Q: My target is a glyoxalase from Alteromonadales, possibly one domain of it: MSDKIGEMAWLDLTVDNATEVKDFYQRVIGWQVENVAMGDHNDYVMKSPDSGEAISGICHAKGVNASMPATWLPYFLVKDINDAVANVIELGGELLTEIKQVGKDKHVVIKDPAGAVCSLYQQG

The starting binder is a nanobody: QLQLVESGGGLVQAGGSMRLSCAASGTLGKYFMGWHRQAPGKQRELVAKISNVGIIYDDSVKGRFTISRDNTKNTVYLQMNSLKVEDTAVYYCAAIFLSYGAKLYWGQGTQVTVSS

The two are predicted to dock like this:
């Protein structure tokens, strides 16, 4: 299995006002926007204007994401999310969400002992 | 909604080769894309996954199957070589969409039958 454990797999922002916030970052950074239809609303993939490469996501705080913190969240790959969570707790961090499963992949939002927030992602 | 359409399945003799294609209706650049398969009476299982951070194969297909991606065509491929009767299954294209806290999309499936 060829995993790039420890690399940042994604950068995502979940906010109540995602439509206006994606406009904000489009103006501030110059990202290009691709709409992602979510049924009753759009979420957004933000892309480099030069390369067209997807850089980040900006999503509405709806449904299962309603309680997500309104902060940029990098997603870091971990080998075993249960082991990672055990270490988070042992080393003075905390979970901000339950472990969420998508297919066989899993992710969780954590806070470190200094109060910084990120996501951990296990590929299944 | 992202739409995924598989093609390329069919009947093949053991030892043979086959290439599956998965065409997507949108940009694939950072999606975790993959192939899964479901044999009769069994649960759907991962075959191969490709993303910006690498490629993962199930041990049962490693060395025989190759996943690849053509971003200009929004298409993911599965080249299957040295096919075995045990590879008989419906093969599904899958995409995990990370921009909204991860969402899983499935294609309709394509049947692969390996005869002895």
């Amino acid at each position: 299995m060829s995993d790039k454990i420890g690399e940042m797999a994604w950068l995502d922002l979940t906010v109540d006002n995602a439509t206006e916030v994606k406009d904000f970052y489009q103006r501030v950074i110059g990202w290009q926007v691709e709409n992602v239809a979510m049924g009753d609303h759009n979420d957004y993939v933000m892309k480099s204007p030069d390369s067209g490469e997807a850089i980040s996501g900006i999503c509405h705080a709806k449904g299962v994401n309603a309680s997500m913190p309104a902060t940029w969240l990098p997603y870091f790959l971990v080998k075993d999310i249960n082991d990672a969570v055990a270490n988070v707790i042992e080393l003075g961090g905390e979970l901000l969400t339950e472990i969420k499963q998508v297919g066989k992949d899993k992710h969780v939002v954590i806070k470190d002992p200094a109060g910084a927030v990120c996501s951990l992602y296990q590929q299944g | 909604q992202l739409q995924l359409v598989e093609s390329g399945g069919g009947l093949v003799q053991a030892g043979g080769s086959m290439r599956l294609s998965c065409a997507a209706s949108g940009t694939l650049g950072k999606y975790f894309m993959g192939w899964h398969r479901q044999a009769p009476g069994k649960q759907r299982e991962l075959v191969a996954k490709i993303s910006n951070v690498g490629i993962i194969y199930d041990d049962s297909v490693k060395g025989r199957f190759t996943i690849s991606r053509d971003n200009t065509k929004n298409t993911v491929y599965l080249q299957m070589n040295s096919l075995k009767v045990e590879d008989t299954a419906v093969y599904y294209c899958a995409a995990i969409f990370l921009s909204y806290g991860a969402k899983l999309y499935w294609g309709q499936g394509t049947q692969v039958t390996v005869s002895s």

Where do they meet?

A: Numbering each chain sequentially, the binder's CDR1 loop lies by target Trp10, Glu34 and Tyr121, CDR2 by both ends of the target chain, and CDR3 across Trp10, Val36, Met38 and Val102. All structures and binding effects here are computed predictions, not laboratory measurements.

Q: Explain what I56N does to binding in the first round.

A: Binder Ile56 rests against target Met1, Asp3 and Gln123. The edit is predicted to leave binding about unchanged, so the starting design stays. Asn56 touches Met1 and Ser2 and hydrogen bonds to the Met1 backbone, perhaps an even trade for the lost packing.

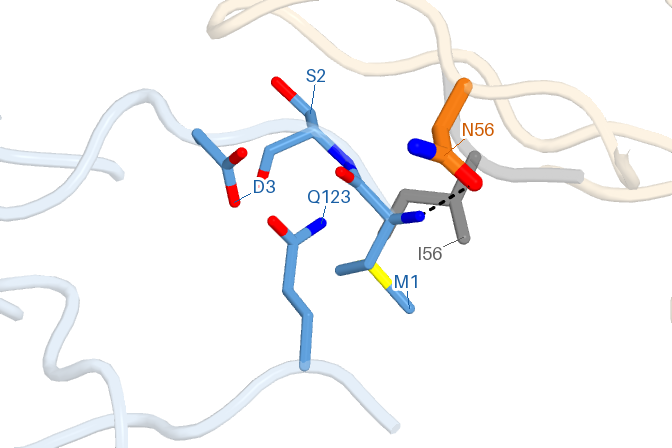
I56N beside target Met1, Ser2, Asp3 and Gln123, with the old side chain gray, the new one orange and target residues blue. Throughout, dashed lines are the polar contacts of just the one model drawn; the text counts only contacts that most of the models share.

Q: Is V53Y/G101W worth synthesizing if my goal is tighter binding?

A: Binder Val53 sits against target Ala9 and Leu77, while binder Gly101 grazes target Asn65. The variant is predicted to bind worse, so no. Neither new side chain can be placed reliably; crowding is possible, but contacts cannot explain the result.

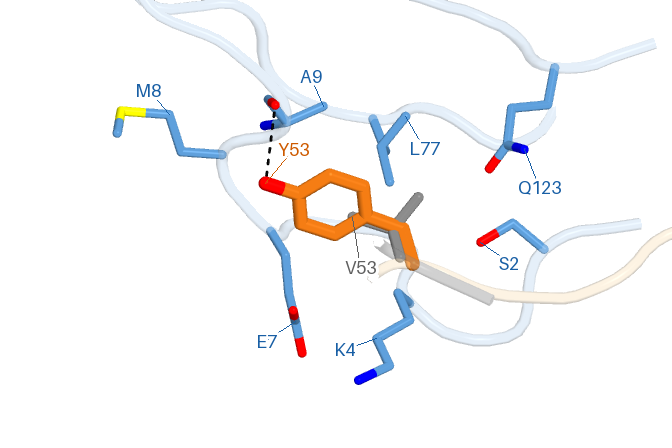
V53Y among target Lys4, Glu7, Ala9 and Leu77.

Q: What is the expected outcome of S99F/K103F?

A: Binder Ser99 lightly brushes target Trp10, Asp12, Gly57 and Cys59, and binder Lys103 just reaches target Val102. Binding is expected to stay about the same, so neither edit is kept. Phe99 presses more closely on the serine's neighbors and adds target Val45, while Phe103 meets target Val64. Extra contact alone apparently is not enough.

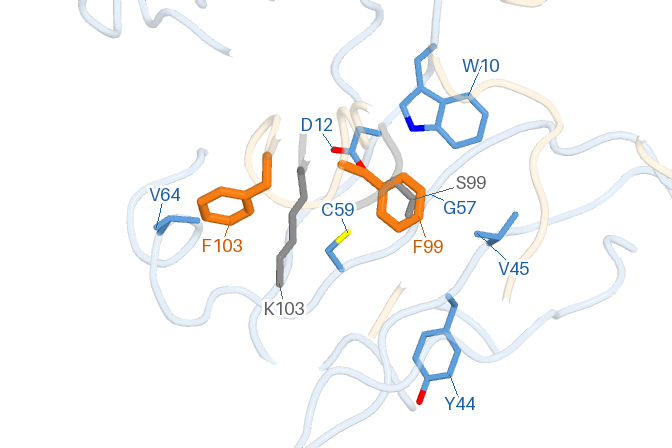
S99F/K103F with target Trp10, Asp12, Val45, Cys59 and Val64.

Q: Is Y100T/G101N worth pursuing?

A: In CDR3, Tyr100 leans on target Met38, and Gly101 is at the edge of target Asn65. Predicted binding improves, so yes, this becomes the best design so far. Thr100 hydrogen bonds to target Asn65 and touches Met68, and its backbone bonds to target Tyr75 and Lys100. The backbone of binder Ser99 also bonds to Tyr75, while Asn101 makes only faint contacts. The loop seems better seated, though neither edit can take the credit alone.

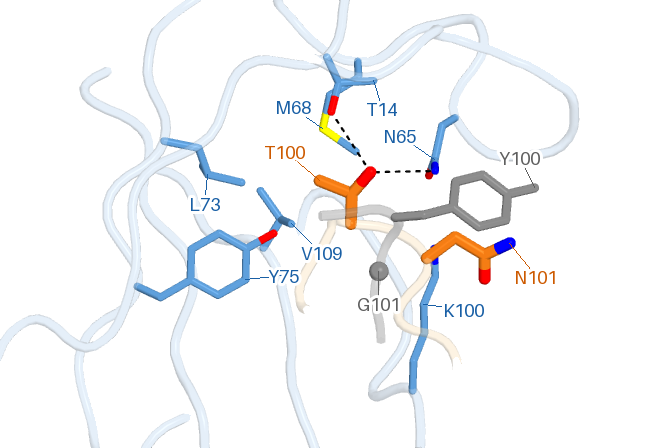
Y100T/G101N near target Asn65, Met68, Tyr75 and Lys100, with the old binder laid onto the new pose.

Q: Explain what adding K30A does.

A: Binder Lys30, in CDR1, lies against target Trp10 and Ala54. The edit greatly enhances predicted binding and is carried forward. Ala30 fits against target Trp10 and Val45, and binder Phe97 gains contact with target Cys59. This hydrophobic patch probably suits a methyl group better than a long, charged side chain that is costly to shield from water.

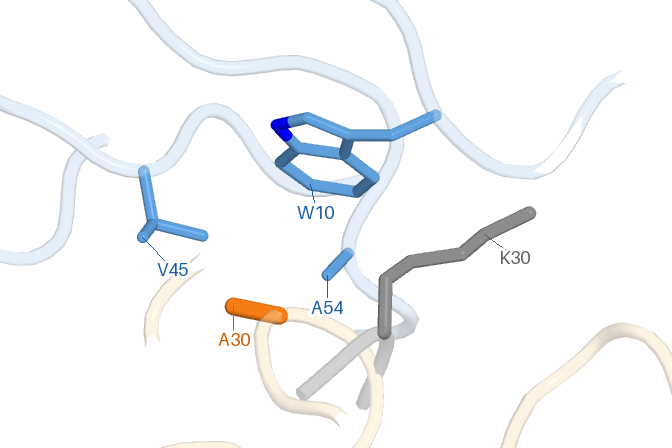
K30A with target Trp10, Val45 and Ala54.

Q: Would T27W be worth making for tighter binding?

A: Binder Thr27 hydrogen bonds to target Glu34 and Lys47 and touches Ala54. The variant is modelled to bind worse, so threonine stays. Trp27 covers the same residues without the hydrogen bonds, suggesting that this charged spot prefers a small hydroxyl side chain to a broad ring.

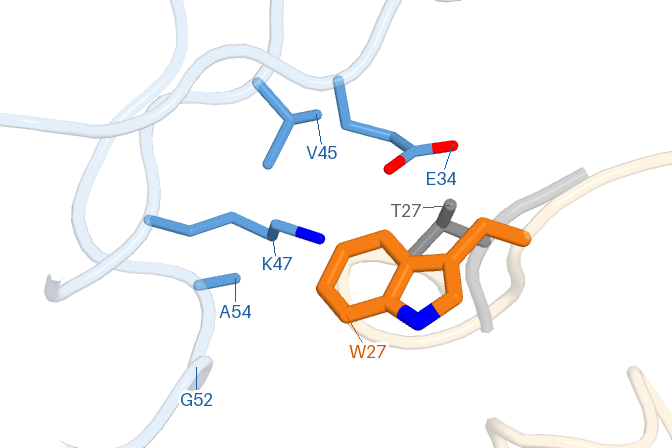
T27W near target Glu34, Lys47 and Ala54, with the old binder laid onto the new pose.

Q: What should I expect from K49Y/V53Y?

A: In CDR2, Lys49 forms a salt bridge with target Asp105 and bonds to the Gly124 backbone, while Val53 contacts target Ala9 and Leu77. Expect sharply diminished binding; the pair is dropped. Neither tyrosine has a dependable modelled position, so lost charge and excess bulk are only guesses at the cause.

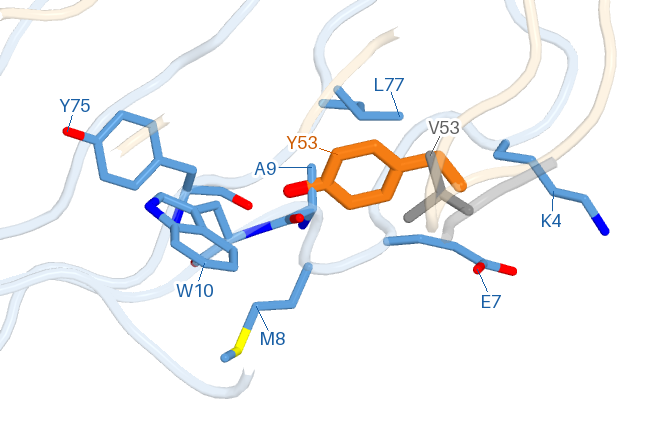
V53Y near target Glu7, Ala9 and Leu77, with the variant laid onto the earlier design's pose.

Q: Is I55T/I56N worth pursuing for binding?

A: Binder Ile55 has no steady target contact, and Ile56 now touches target Ser2. The pair is predicted to bind better and joins Y100T/G101N and K30A in the best design so far. Asn56 again bonds to the target Met1 backbone, and Thr55 skims target Asp3. Since I56N alone was neutral earlier, the gain may come from Thr55, the combination or the changed background.

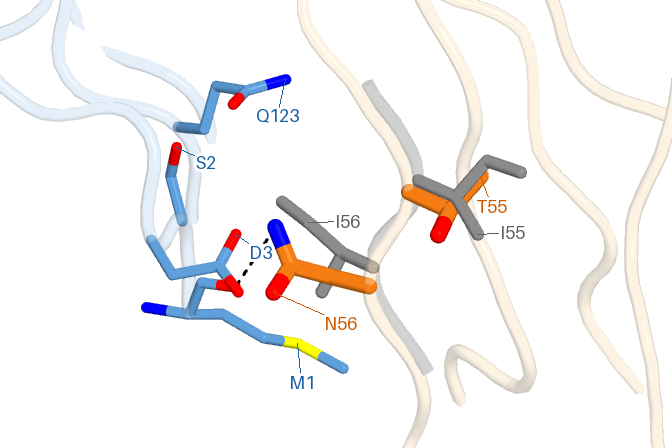
I55T/I56N beside target Met1, Ser2, Asp3 and Gln123.

Q: Explain what V53W/N101Y does in the next round.

A: Binder Val53 now nestles among target Lys4, Glu7 and Ala9, and binder Asn101 grazes target Asn65, Lys100 and His107. The pair severely impairs predicted binding and is discarded. Trp53 contacts target Met8 and Ala9, Tyr101 reaches target Met38 and Lys62, and binder Thr100 loses its backbone bond to Lys100. The large rings may displace both loops, but their effects cannot be separated.

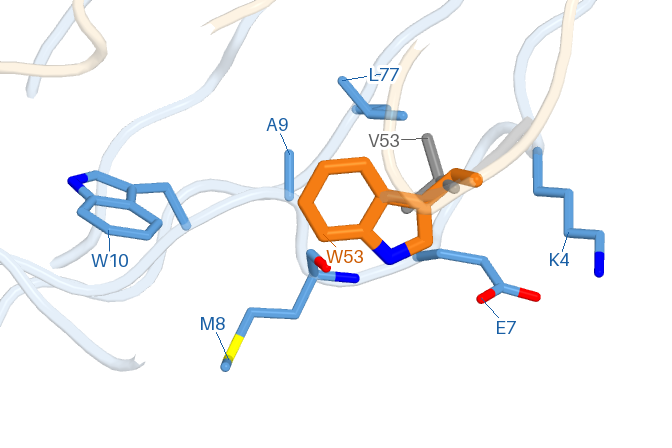
V53W among target Lys4, Glu7, Met8 and Ala9.

Q: Is N56R/T100D worth synthesizing?

A: Binder Asn56 bonds to the target Met1 backbone, and binder Thr100 to target Thr14, Asn65, Tyr75 and Lys100. Predicted binding is worse, so no. Arg56 gains a salt bridge with target Asp3, but Asp100 loses the threonine's hydrogen bonds and only brushes target Asp12. That lost network plausibly outweighs the new charge pair.

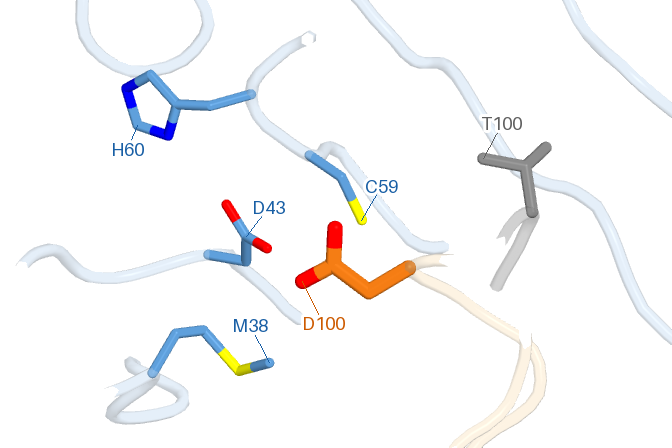
T100D near target Met38, Asp43, Cys59 and His60, with the old binder laid onto the new pose.

Q: What is the expected outcome of F32P?

A: Binder Phe32, in CDR1, lies across target Ala9, Tyr121 and Gln123. Much weaker binding is expected, so it stays phenylalanine. Pro32 scarcely reaches target Asp105 and Tyr121. It probably leaves the ring's space empty and may also distort the backbone.

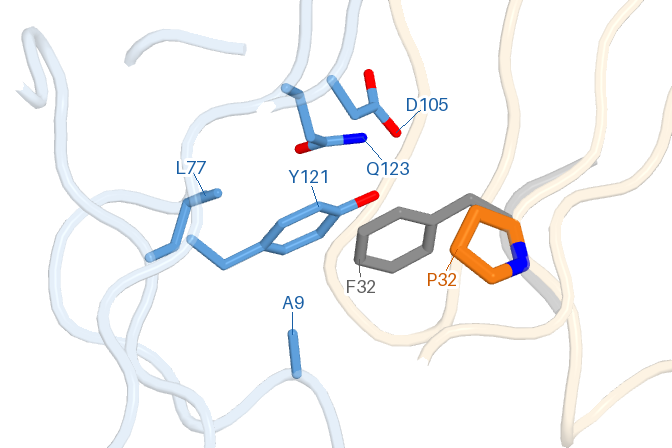
F32P with target Ala9, Asp105, Tyr121 and Gln123.

Q: Should I pursue K49I/A102V?

A: Binder Lys49 now touches target Met1 and bonds to the Gly124 backbone; binder Ala102 sits against target Val102 and His107. The variant is predicted to bind far worse, so no. Ile49 meets target Gln123 but cannot supply the lysine's hydrogen bond, and the binder's new valine loses His107. Either the missing amine or crowding in CDR3 could be responsible.

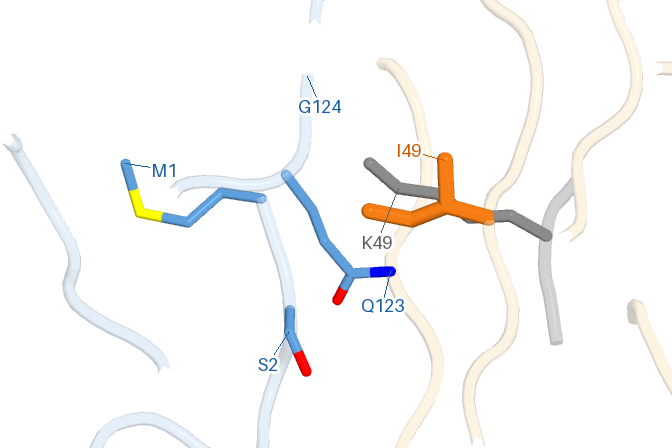
K49I beside target Met1, Ser2, Gln123 and Gly124.

Q: Explain what I96L does to binding.

A: Binder Ile96, in CDR3, rests on target Val102 and Asp105. The edit strongly impairs computed binding and is rejected. Leu96 touches the same residues, while binder Ser99 loses its backbone bond to target Tyr75. Isoleucine's branching near the backbone may help shape the loop, but the contacts hardly explain so large a drop.

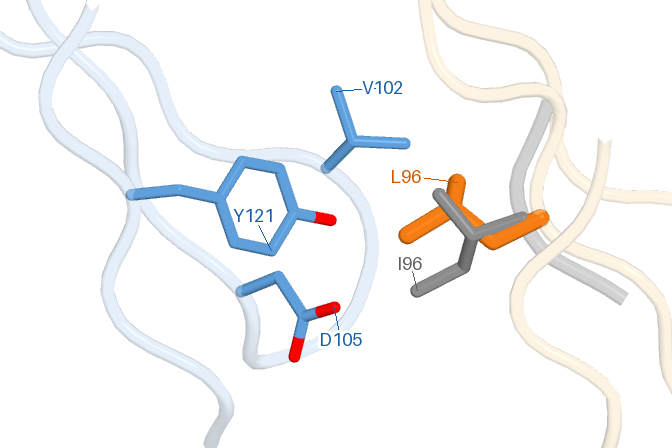
I96L with target Val102, Asp105 and Tyr121.

Q: Is L98Y worth making if I want tighter binding?

A: Binder Leu98 contacts target Trp10 and Tyr121, with a backbone hydrogen bond to Trp10. Modelled binding is worse, so no. Tyr98 keeps the Trp10 interactions but loses Tyr121, and neighboring Ser99 loses its bond to target Tyr75. A rigid, longer ring probably fits these aromatic neighbors less well than leucine.

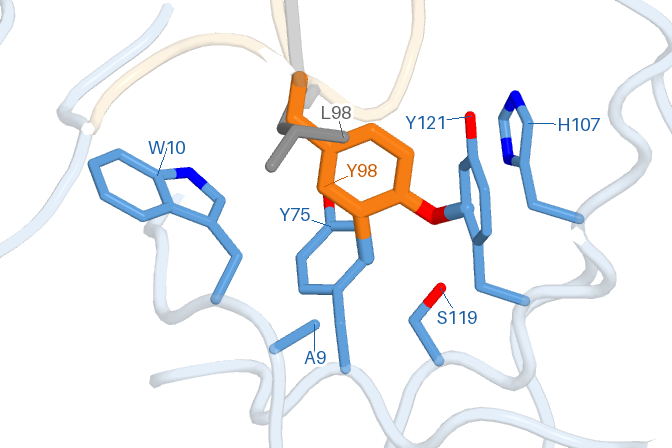
L98Y among target Trp10, Tyr75, His107 and Tyr121.

Q: What outcome is expected for F32T?

A: Binder Phe32 still spans target Ala9, Tyr121 and Gln123. Predicted binding falls steeply, and the edit is dropped. Like proline, Thr32 only grazes target Asp105 and Tyr121. The shared result points to the missing ring more than to any backbone effect peculiar to proline.

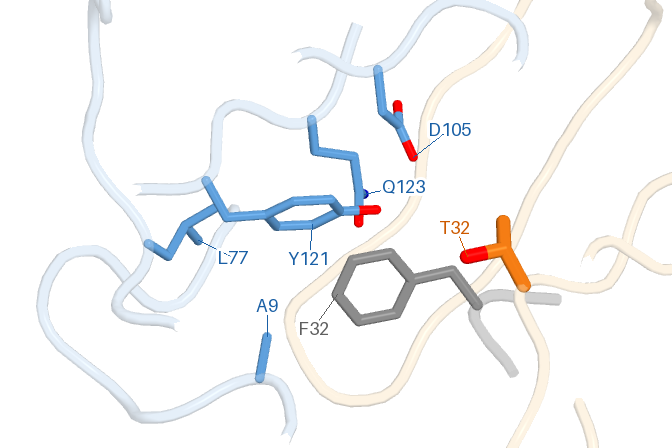
F32T with target Ala9, Asp105, Tyr121 and Gln123.

Q: Is D58A/F97Y worth pursuing?

A: Binder Asp58 just reaches target Met1, and binder Phe97 sits on target Val36, Val45 and Cys59. Predicted binding is about unchanged, so the pair is not taken up. Ala58 has no steady contact, while Tyr97 keeps Val36 and exchanges the others for target Met38. This hydrophobic surface seems to accept either ring.

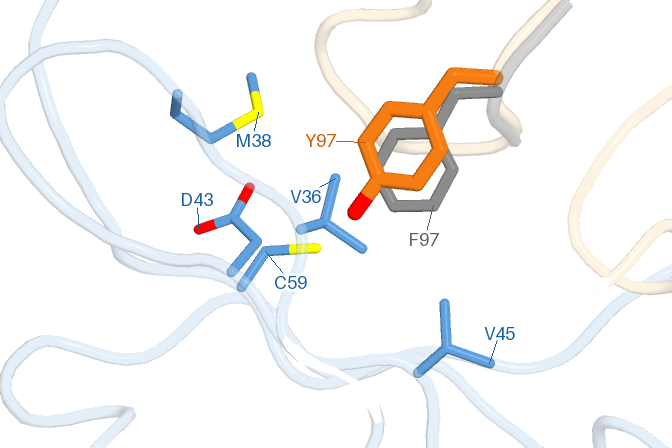
F97Y near target Val36, Met38, Val45 and Cys59.

Q: Explain what G29S/A102S does.

A: Binder Gly29 skims target Trp10 and Ala54, and binder Ala102 contacts target Val102 and His107. The pair impairs predicted binding and is set aside. Ser29 hydrogen bonds to target Glu53 and the Ala54 backbone, and Ser102 to His107. However, binder Thr27 loses Ala54 and binder Ala30 loses Trp10. The new bonds may not repay the lost packing and the cost of burying hydroxyls.

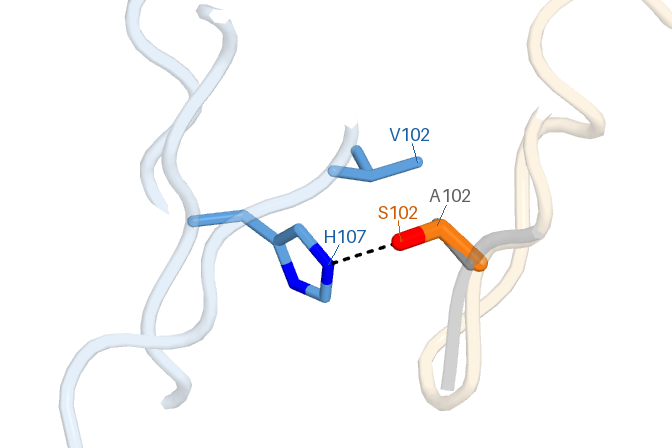
A102S beside target Val102 and His107.

Q: Is N56R/T100Q worth synthesizing for tighter binding?

A: Binder Asn56 touches target Met1 and Ser2, while binder Thr100 lies against target Met68 within its hydrogen bond network. Predicted binding looks unchanged, so probably not, and the best design so far stands. Arg56 again pairs with target Asp3. Gln100 contacts target Thr14, Met68 and Leu73, with backbone bonds to Asn65, Tyr75 and Lys100. This variant differs from N56R/T100D only at position 100, suggesting that glutamine preserves a seating that aspartate disrupts.

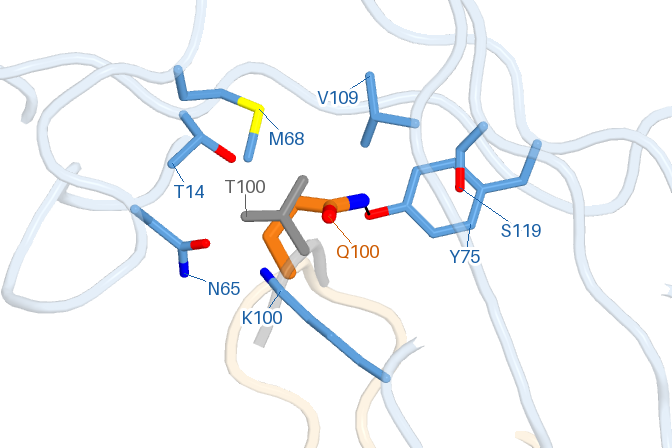
T100Q among target Thr14, Asn65, Met68, Tyr75 and Lys100.

Q: Which design ranks best overall?

A: The one carrying K30A/I55T/I56N/Y100T/G101N, which has a confidently modelled interface and is predicted to bind far better than the start: QLQLVESGGGLVQAGGSMRLSCAASGTLGAYFMGWHRQAPGKQRELVAKISNVGTNYDDSVKGRFTISRDNTKNTVYLQMNSLKVEDTAVYYCAAIFLSTNAKLYWGQGTQVTVSS

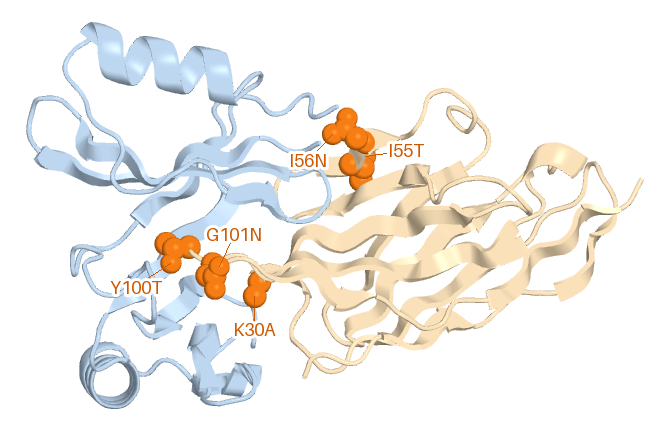
The whole final complex, with the target pale blue, the binder pale orange and side chains that differ from the start as orange spheres.

Q: What does this target want from a binder?

A: The predictions favor a closely fitted hydrophobic center: binder Phe32 against target Tyr121, binder Leu98 and a small Ala30 against target Trp10, and binder Ile96 against target Val102. At binder position 97, either phenylalanine or tyrosine appears acceptable.

Around that center they favor well-placed polar groups: binder Thr27 by target Glu34, and an uncharged threonine or glutamine at binder position 100, with its backbone bonded to target Tyr75 and Lys100. Binder Lys49, Thr55 and Asn56 near the target's chain ends, and Asn101 and Ala102 in CDR3, are also favored, though only on evidence from paired edits.

On the binder, the predictions argue against losing the ring at 32, lysine at 30, leucine at 96, aspartate at 100, and large rings at 27 or 98. Every variant with a large ring at 53 or 101 also ranks lower, though none isolates the cause. Added contacts do not reliably improve predicted binding, especially when they displace packing or backbone hydrogen bonds already in place.